# Fitting an antibody to a DUF924 family protein

This site on a DUF924 family protein from Burkholderiales mixes oily side chains with amides and positive charges. An antibody must cover the oily patches without cutting polar groups off from both water and hydrogen-bond partners. All structures and binding effects here are computed, not measured.

Target sequence: MTRTEIEGALGSDVLDYWFADVDDSTQLGPQHPAFLRWNAKQPEVDSYIRERYSGLYGELQQLLQDGWQPGAVRDRLGAILVLDQFPRHMFRGLPKMYATDELARVLTLGTLETSVHRELPLAYAMFLYTPLMHSERVEDQQQMLALFGELRDAAKVKSPHNLQFFEMSYGYARRHLEIVERFGRFPHRNAVLGRTTTESEAVFLTEPNSSF

Starting antibody variable domains: VH: DVQLQESGPSLVKPSQTLSLTCSVTGDSINIGFGSWIRKFPGNRLEYMGYVLGDRFIFYNPSLKSRISITRDTSKNQYYLDLNSVTTEDTATYYCANNGLKYWGQGTLVTVSA VL: DIVLTQSPATLSVTPGNSVSLSCRASQSVDKYLHWYQQKSHESPRLLIKYAKTLLSGIPSRFSGSGSGTDFTLSINSVETEDFGMYFCQQANAFNWTFGGGTKLEIK

Predicted structure:
């Protein structure tokens, strides 16, 4: 693909697939198709993303390595989805599912510095922040939880019918921070990443809600 | 074919914890919703809560201080704990998968002194 | 909570006749309304999801209609195996709720 085609895919094709027609007026209930796409680990979603976006994933990595960065906030979000969300579908259960988390994290931090993310619908902004939720750095987790709190507060005004969705998302975000504060990493990743599990982590991994 | 089966005690004393297990065959519980529903005498259905993969847990607000839903993907099982039961918790308890498409047979639990 | 009111509570019908069962929501549930059948000594069975979508393996005599607050389950030419309880359920809100049910019985 050319650079122009990649930019077009990031800012339109990727976002159109992931969000469909979701905006701040959309009721994001537990059976909404977008909610299910995001959260339900459907095998057909994994297959679709693998077939459609594996090429874009590889080409985006090459462009970023060559020094290119997306400019527009929608293109940045598209890139973040391709680097953060899509590998968890394409490489589920493999170390590669985490391989581009750092690239996504850098794009998120760069976008936050410009404040252009405030132009996005709240659900879009949530996914812009998610690379920080996936970080094993405590400071990123703390920043992420503050940002998810801002989403919840903004929903009270801009999307009040979705307040419960953003409350639940905040709770999910807080669970991530609590684990990283306790262990300095996500113990549930140890097996996939070939990391030695400590005794305290082994005990924790037998508990409910110990993984994501 | 997907099958769900509830197991656990049929009689629980007031103030105790009701603990039930849902065993699933024919589908992975790593995918989609795992849910608990109960049917009271008189045919009233109550949705108790659900877990969505590893991401989200929702509890009916009327139960939220007493209920815990967990899962073990290695055993392909869901669990329900309901604390501090009273006689008003007497019901048939069902587990369900895949957005209430597949239901277990149900297990009657009586709460009685 | 979103309250689902089903009517009538009991509906007596002669096999071969057609019936309609009503479910009304206290606020909009958009299309996220599902219909279940429960026969004596059986678990609930999902018939229709998203107001109108008939599940695979459910006879074509069943159909659903409506959106928002007013929903109908229709059974064209009721058969003897159709007698039992029918429940509607909404999944628009995270706190899923069920209607009180309609008992379909032989006249």
């Amino acid at each position: 693909m050319t650079r122009t085609e990649i930019e077009g895919a990031l800012g339109s094709d990727v976002l159109d697939y992931w969000f469909a027609d979701v905006d701040d007026s959309t009721q994001l209930g537990p059976q909404h198709p977008a909610f299910l796409r995001w959260n339900a680990k459907q095998p057909e979603v994994d297959s679709y993303i693998r077939e459609r976006y594996s090429g874009l994933y590889g080409e985006l990595q090459q462009l970023l390595q060559d020094g290119w960065q997306p400019g527009a906030v929608r293109d940045r979000l598209g890139a973040i989805l391709v680097l953060d969300q899509f590998p968890r579908h394409m490489f589920r259960g493999l170390p590669k599912m985490y391989a581009t988390d750092e690239l996504a994290r850098v794009l998120t931090l760069g976008t936050l510095e410009t404040s252009v993310h405030r132009e996005l619908p709240l659900a879009y902004a949530m996914f812009l922040y998610t690379p920080l939720m996936h970080s094993e750095r405590v400071e990123d987790q703390q920043q992420m939880l503050a940002l998810f709190g801002e989403l919840r507060d903004a929903a009270k005004v801009k999307s009040p019918h979705n307040l419960q969705f953003f409350e639940m998302s905040y709770g999910y975000a807080r669970r991530h921070l609590e684990i990283v504060e306790r262990f300095g990493r996500f113990p549930h990743r140890n097996a996939v990443l070939g990391r030695t599990t400590t005794e305290s982590e082994a005990v924790f991994l037998t508990e409910p809600n110990s993984s994501f | 074919d997907v099958q769900l089966q509830e197991s656990g005690p049929s009689l629980v004393k007031p103030s105790q914890t009701l603990s039930l297990t849902c065993s699933v065959t024919g589908d992975s519980i790593n995918i989609g919703f795992g849910s608990w529903i109960r049917k009271f005498p008189g045919n009233r259905l109550e949705y108790m809560g659900y877990v969505l993969g590893d991401r989200f847990i929702f509890y009916n607000p009327s139960l939220k201080s007493r209920i815990s839903i967990t899962r073990d993907t290695s055993k392909n099982q869901y669990y329900l704990d309901l604390n501090s039961v009273t006689t008003e918790d007497t019901a048939t308890y069902y587990c369900a998968n895949n957005g209430l498409k597949y239901w277990g047979q149900g297990t009657l639990v009586t709460v009685s002194a | 909570d979103i309250v689902l009111t089903q009517s009538p509570a009991t509906l007596s019908v002669t096999p071969g006749n057609s019936v309609s069962l009503s479910c009304r929501a206290s606020q909009s549930v958009d299309k996220y309304l599902h219909w279940y059948q429960q026969k004596s000594h059986e678990s609930p069975r999902l018939l229709i999801k998203y107001a109108k979508t008939l599940l695979s393996g459910i006879p074509s005599r069943f159909s659903g209609s409506g959106s928002g607050t007013d929903f109908t389950l229709s059974i064209n030419s009721v058969e003897t195996e159709d007698f039992g309880m029918y429940f509607c359920q909404q999944a628009n809100a995270f706190n899923w709720t069920f209607g009180g049910g309609t008992k379909l019985e032989i006249k």

Numbering runs sequentially along each chain. Each variant is made from the parent, the best design so far.

## The loops around target P30 and F35

Problem: What do heavy-chain N30→T and light-chain N92→Y and F94→M do together?

Solution: Predicted binding is much weaker, with no reliable pose. In the parent, light-chain F94 lies against target G29, P30, F35, Q164, F165 and M168, while both asparagines are peripheral. Losing the ring is a plausible cause, though not an isolated one.

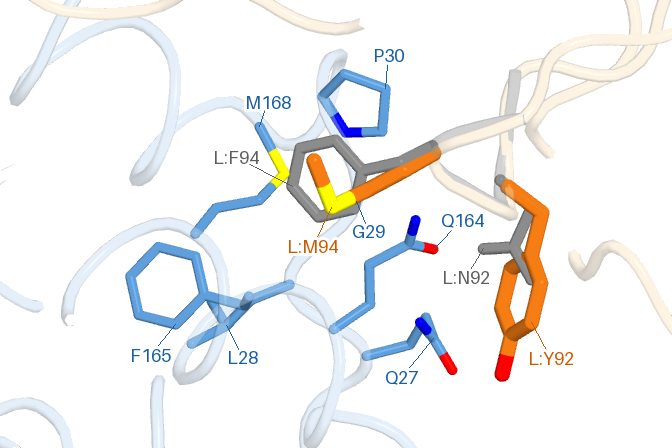
Light-chain F94→M and N92→Y on the parent's pose near target Q27, P30 and F165, with old side chains gray, new ones orange and target residues blue. Throughout, dashed lines are the polar contacts of just the one model drawn; some don't hold up in repeat predictions, and the text doesn't count them.

Problem: How does a variant with heavy-chain N30→D, F33→W and L52→A fare?

Solution: It is expected to reduce affinity greatly. The parent's heavy-chain F33 covers target P30 and L36, and heavy-chain L52 meets target F35, N39 and A40. Enlarging one and shrinking the other may spoil the fit, but the new contacts are uncertain.

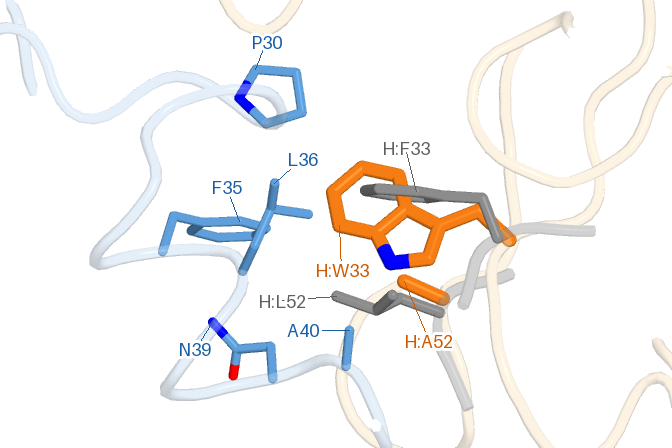
Heavy-chain F33→W and L52→A beside target P30, F35 and L36.

Problem: What follows from heavy-chain F33→R with light-chain Y32→H and Y50→F?

Solution: Predicted affinity falls sharply, and the antibody cannot be placed reliably. Arginine would bring charge to nonpolar target P30 and L36, while histidine may disturb light-chain Y32's fit against target Q31 and H32.

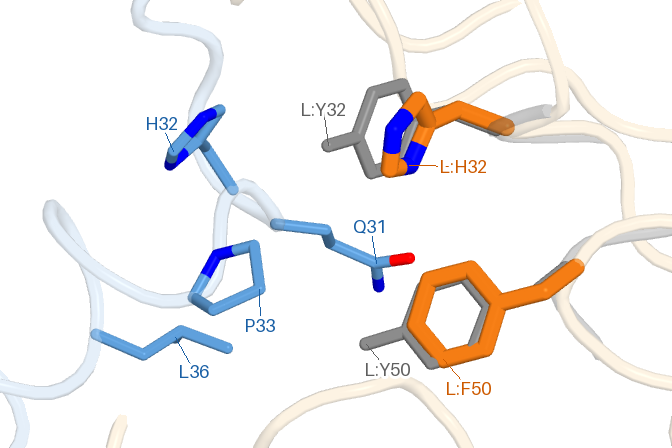
Light-chain Y32→H and Y50→F on the parent's pose near target Q31 and H32.

Problem: What about heavy-chain G32→S and Y50→G with light-chain H34→R?

Solution: Modelled binding is far weaker. Light-chain H34 hydrogen-bonds to target Q31 in the parent, and arginine may be too long to substitute. Without a dependable structure, that remains conjecture.

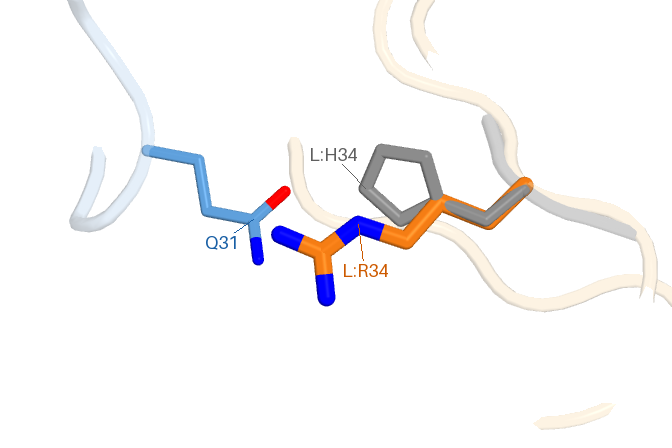
Light-chain H34→R on the parent's pose beside target Q31.

Problem: How do heavy-chain L52→N, R55→A and F58→P affect binding?

Solution: They are expected to reduce affinity greatly, and the pose is unresolved. All three alter packing residues in the CDR-H2 loop, whose target partners include F35, Y172 and M168, respectively. Proline may also distort the backbone.

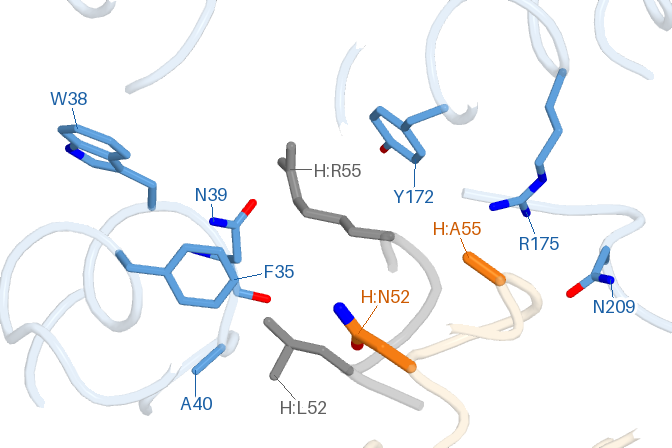
Heavy-chain R55→A and L52→N on the parent's pose near target F35, N39 and Y172.

Problem: What happens with heavy-chain Y50→N and light-chain Y50→F and F94→V?

Solution: Predicted binding is much weaker, and no trustworthy complex emerges. Both tyrosines only graze the target in the parent, so suspicion falls on valine, which probably cannot span target P30 and F165.

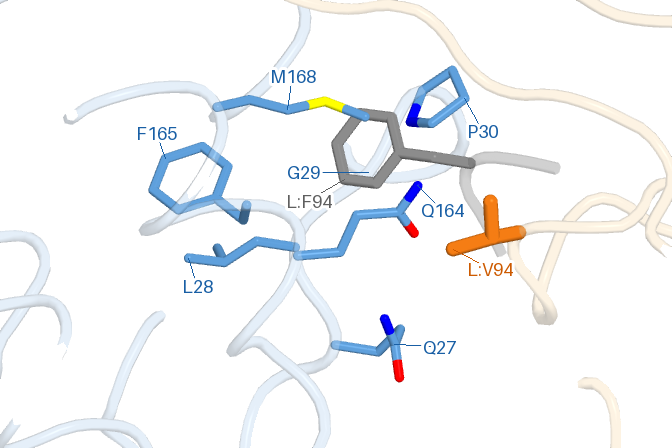
Light-chain F94→V among target P30, F165 and M168.

Problem: What comes of heavy-chain L52→S and I57→A with light-chain Y32→T?

Solution: Computed affinity drops steeply, leaving the geometry uncertain. Small polar replacements probably give up leucine's cover of target F35 and tyrosine's cover of target Q31 and H32.

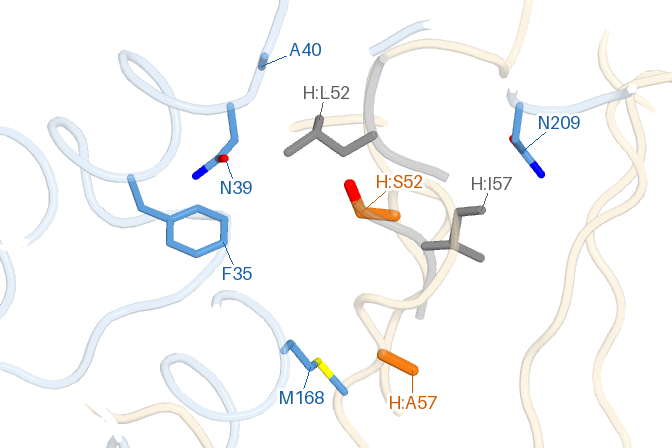
Heavy-chain L52→S and I57→A near target F35, N39 and M168.

Problem: How do heavy-chain F33→L and L52→I compare with the parent?

Solution: Predicted binding is weaker. Heavy-chain L33 loses target P30 and L36, and heavy-chain I52 keeps target F35 and N39 but loses A40. A new hydrogen bond from light-chain Y50 to target Q31 apparently does not compensate, suggesting that shape matters alongside oiliness.

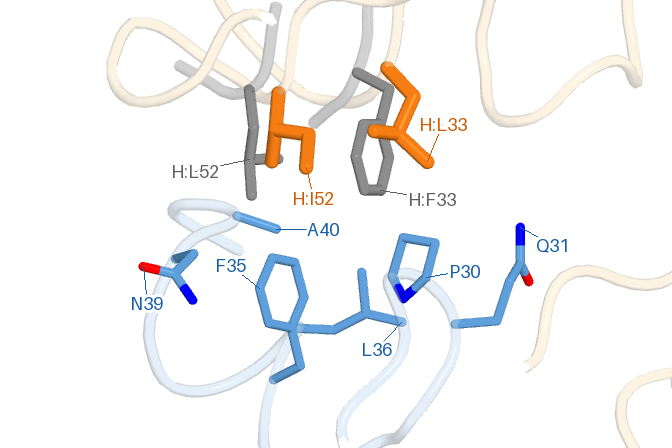
Heavy-chain L52→I and F33→L near target P30, F35 and L36.

## CDR-H2 and the neighbouring light-chain loops

Problem: What is the effect of heavy-chain I31→A, L52→G and D54→G?

Solution: Expected affinity is far lower, with no credible pose. The edits remove side chains that meet target P43 and F35, along with a salt bridge to target K41. The glycines may also loosen the loop.

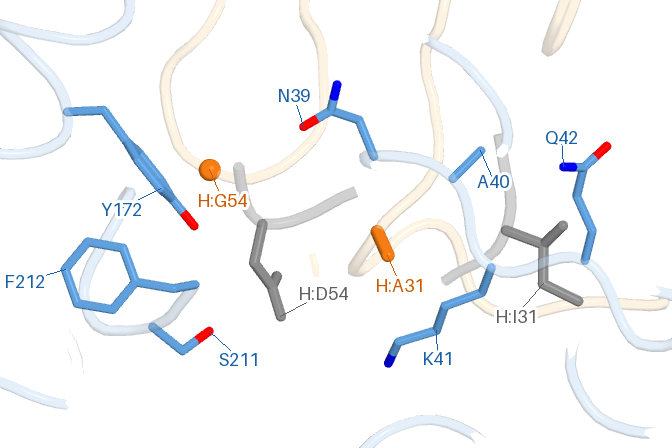
Heavy-chain D54→G and I31→A near target K41 and F212.

Problem: What do heavy-chain G32→D and R55→K do alongside light-chain N92→Y?

Solution: Predicted binding is stronger, and this variant replaces the starting design as parent. Heavy-chain K55 keeps target Y172 and trades N39 for S169, while light-chain Y92 settles against target Q27. Heavy-chain D32 has no steady partner, and heavy-chain F56 gains target F165. The new packing may outweigh lost contacts with target P43, P208 and F212, but no edit earns sole credit.

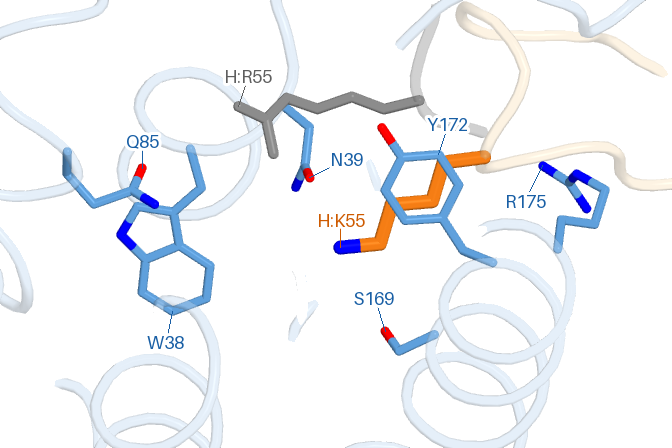
Heavy-chain R55→K near target N39, S169 and Y172.

Problem: How does heavy-chain F56→Y fare with light-chain Y50→N and F94→Y?

Solution: The combination is expected to reduce affinity greatly, and its placement is unclear. Both phenylalanines face target F35, F165 and M168, where added hydroxyls could be buried without partners. Light-chain Y50's hydrogen bonds to target Q31 are also at risk.

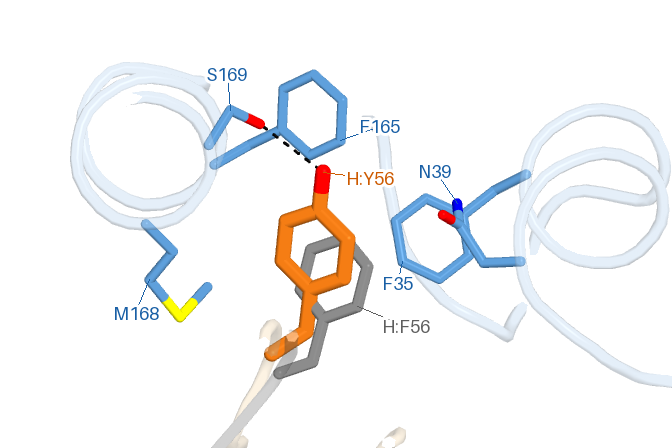
Heavy-chain F56→Y beside target F35, F165 and M168.

Problem: What results from heavy-chain D54→E and F56→V?

Solution: Modelled binding weakens. Glutamate gains a salt bridge to target K41 but loses the backbone hydrogen bond to target R175. Valine gives up the ring's packing against target F35, N39, F165 and M168. The charge pair seems insufficient to repay these losses.

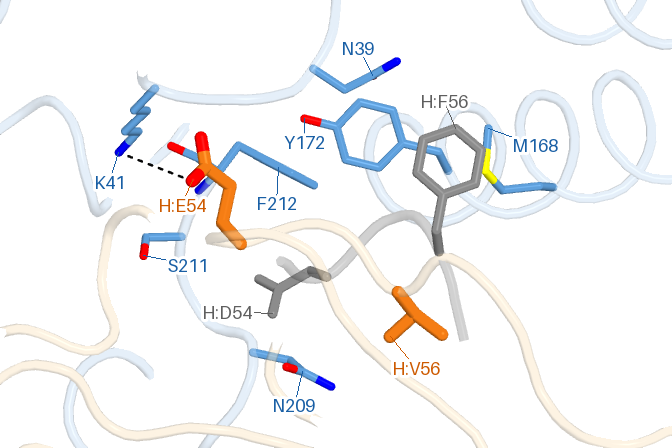
Heavy-chain D54→E and F56→V near target K41, M168 and F212.

Problem: What if heavy-chain L52→G accompanies light-chain F94→L?

Solution: Predicted binding is far weaker, without a settled pose. Both original side chains touch target F35, so trimming them together probably leaves that ring poorly covered.

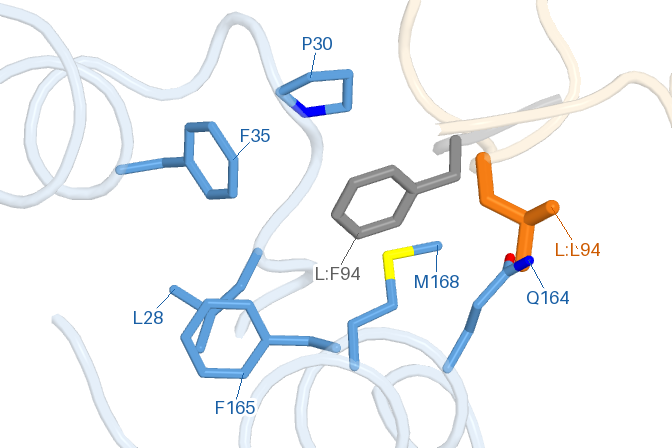
Light-chain F94→L on the parent's pose near target P30, F35 and F165.

Problem: How do heavy-chain L52→V and D54→P perform with light-chain W96→F?

Solution: They are expected to enhance affinity, and all are carried forward. Heavy-chain P54 rests against target Y172 and F212 and keeps the backbone hydrogen bond to target R175. Proline's nonpolar ring plausibly suits these aromatic neighbours. Valine still meets target F35 and N39, and phenylalanine still meets target P30. Heavy-chain N30 and D32 also gain hydrogen bonds to the backbone of target K41, so the benefit may be shared.

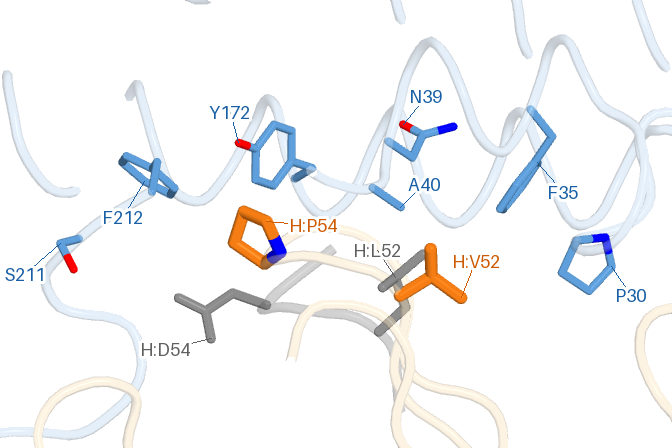
Heavy-chain D54→P and L52→V near target F35, Y172 and F212.

Problem: What do heavy-chain P54→D and K55→R do with light-chain F94→M?

Solution: Predicted binding is much weaker. Methionine reaches target Q164, F165 and M168 but loses P30 and F35. Aspartate forms a salt bridge to target K41, yet heavy-chain N30 and D32 lose their bonds to that residue's backbone. Either loss could contribute.

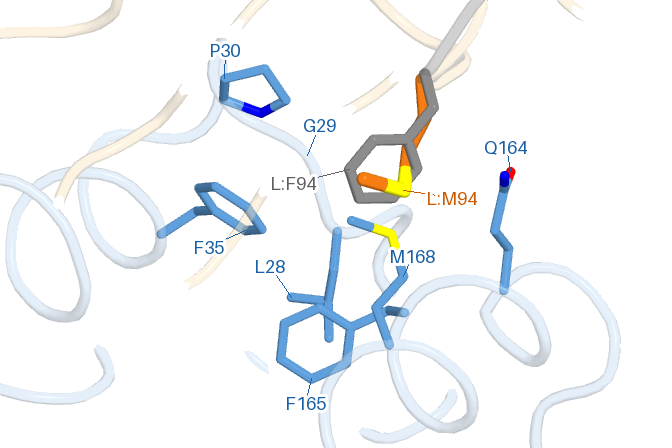
Light-chain F94→M among target P30, F35 and F165.

## The contacts at target Q27, Q31 and Q164

Problem: What follows from heavy-chain G53→S with light-chain Y50→F and A91→M?

Solution: Predicted affinity is essentially unchanged, and the parent stays. Both light-chain positions loosen their hold on target Q31, and serine only brushes target N39. Heavy-chain D32 loses its bond to target K41, while heavy-chain N30 and I31 form new backbone bonds to target K41 and Q42. Gains and losses may cancel.

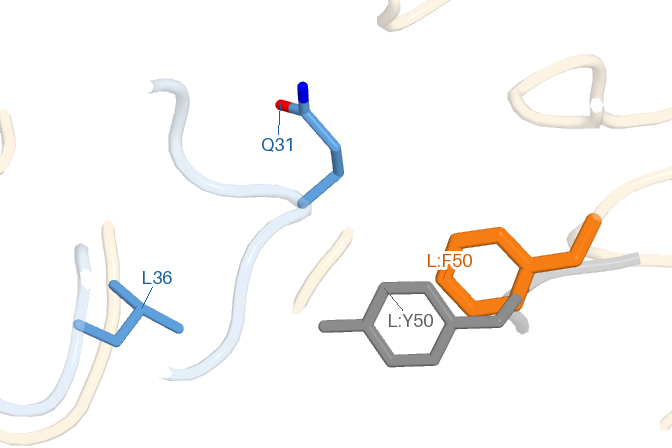
Light-chain Y50→F near target Q31 and L36.

Problem: How does heavy-chain F58→Y fare with light-chain A93→V?

Solution: Predicted binding is stronger, and both edits are kept. Valine's larger side chain now lies against target Q27, which may help. However, heavy-chain Y58 keeps target Q164 while losing M168, and light-chain Y92 loses a backbone hydrogen bond to target Q27. The contacts do not fully explain the gain.

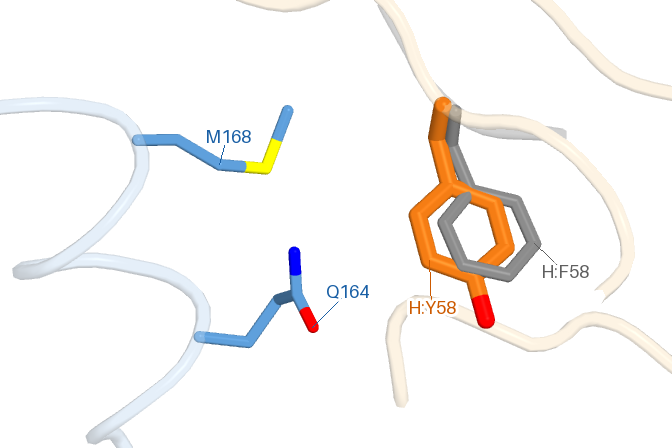
Heavy-chain F58→Y beside target Q164 and M168.

## The whole interface

This last variant is the best overall, with predicted binding far stronger than at the start. It carries heavy-chain G32→D, L52→V, D54→P, R55→K and F58→Y, plus light-chain N92→Y, A93→V and W96→F.

Final sequences: VH: DVQLQESGPSLVKPSQTLSLTCSVTGDSINIDFGSWIRKFPGNRLEYMGYVVGPKFIYYNPSLKSRISITRDTSKNQYYLDLNSVTTEDTATYYCANNGLKYWGQGTLVTVSA VL: DIVLTQSPATLSVTPGNSVSLSCRASQSVDKYLHWYQQKSHESPRLLIKYAKTLLSGIPSRFSGSGSGTDFTLSINSVETEDFGMYFCQQAYVFNFTFGGGTKLEIK

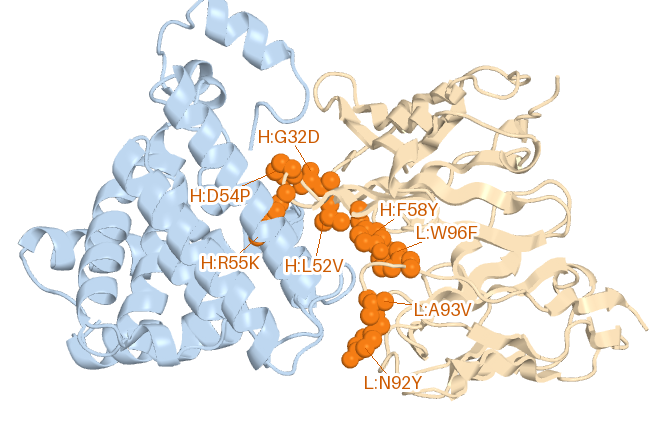
The final complex, with the target pale blue, the antibody pale orange and changed side chains as orange spheres.

The predictions favor phenylalanines at light-chain 94 and heavy-chain 56 against target F35, F165 and M168, and at heavy-chain 33 against target P30 and L36. In heavy-chain CDR-H2, they favor a compact nonpolar residue at 52, with P54 and K55 beside target Y172.

Around this core, the favored design hydrogen-bonds to target K41's backbone through heavy-chain N30 and D32, and covers target Q27 with light-chain Y92 and V93. Because edits come in groups, these preferences are inferences. The predictions argue against replacing the core phenylalanines, making heavy-chain 52 tiny or polar, or accepting a salt bridge at the cost of aromatic packing.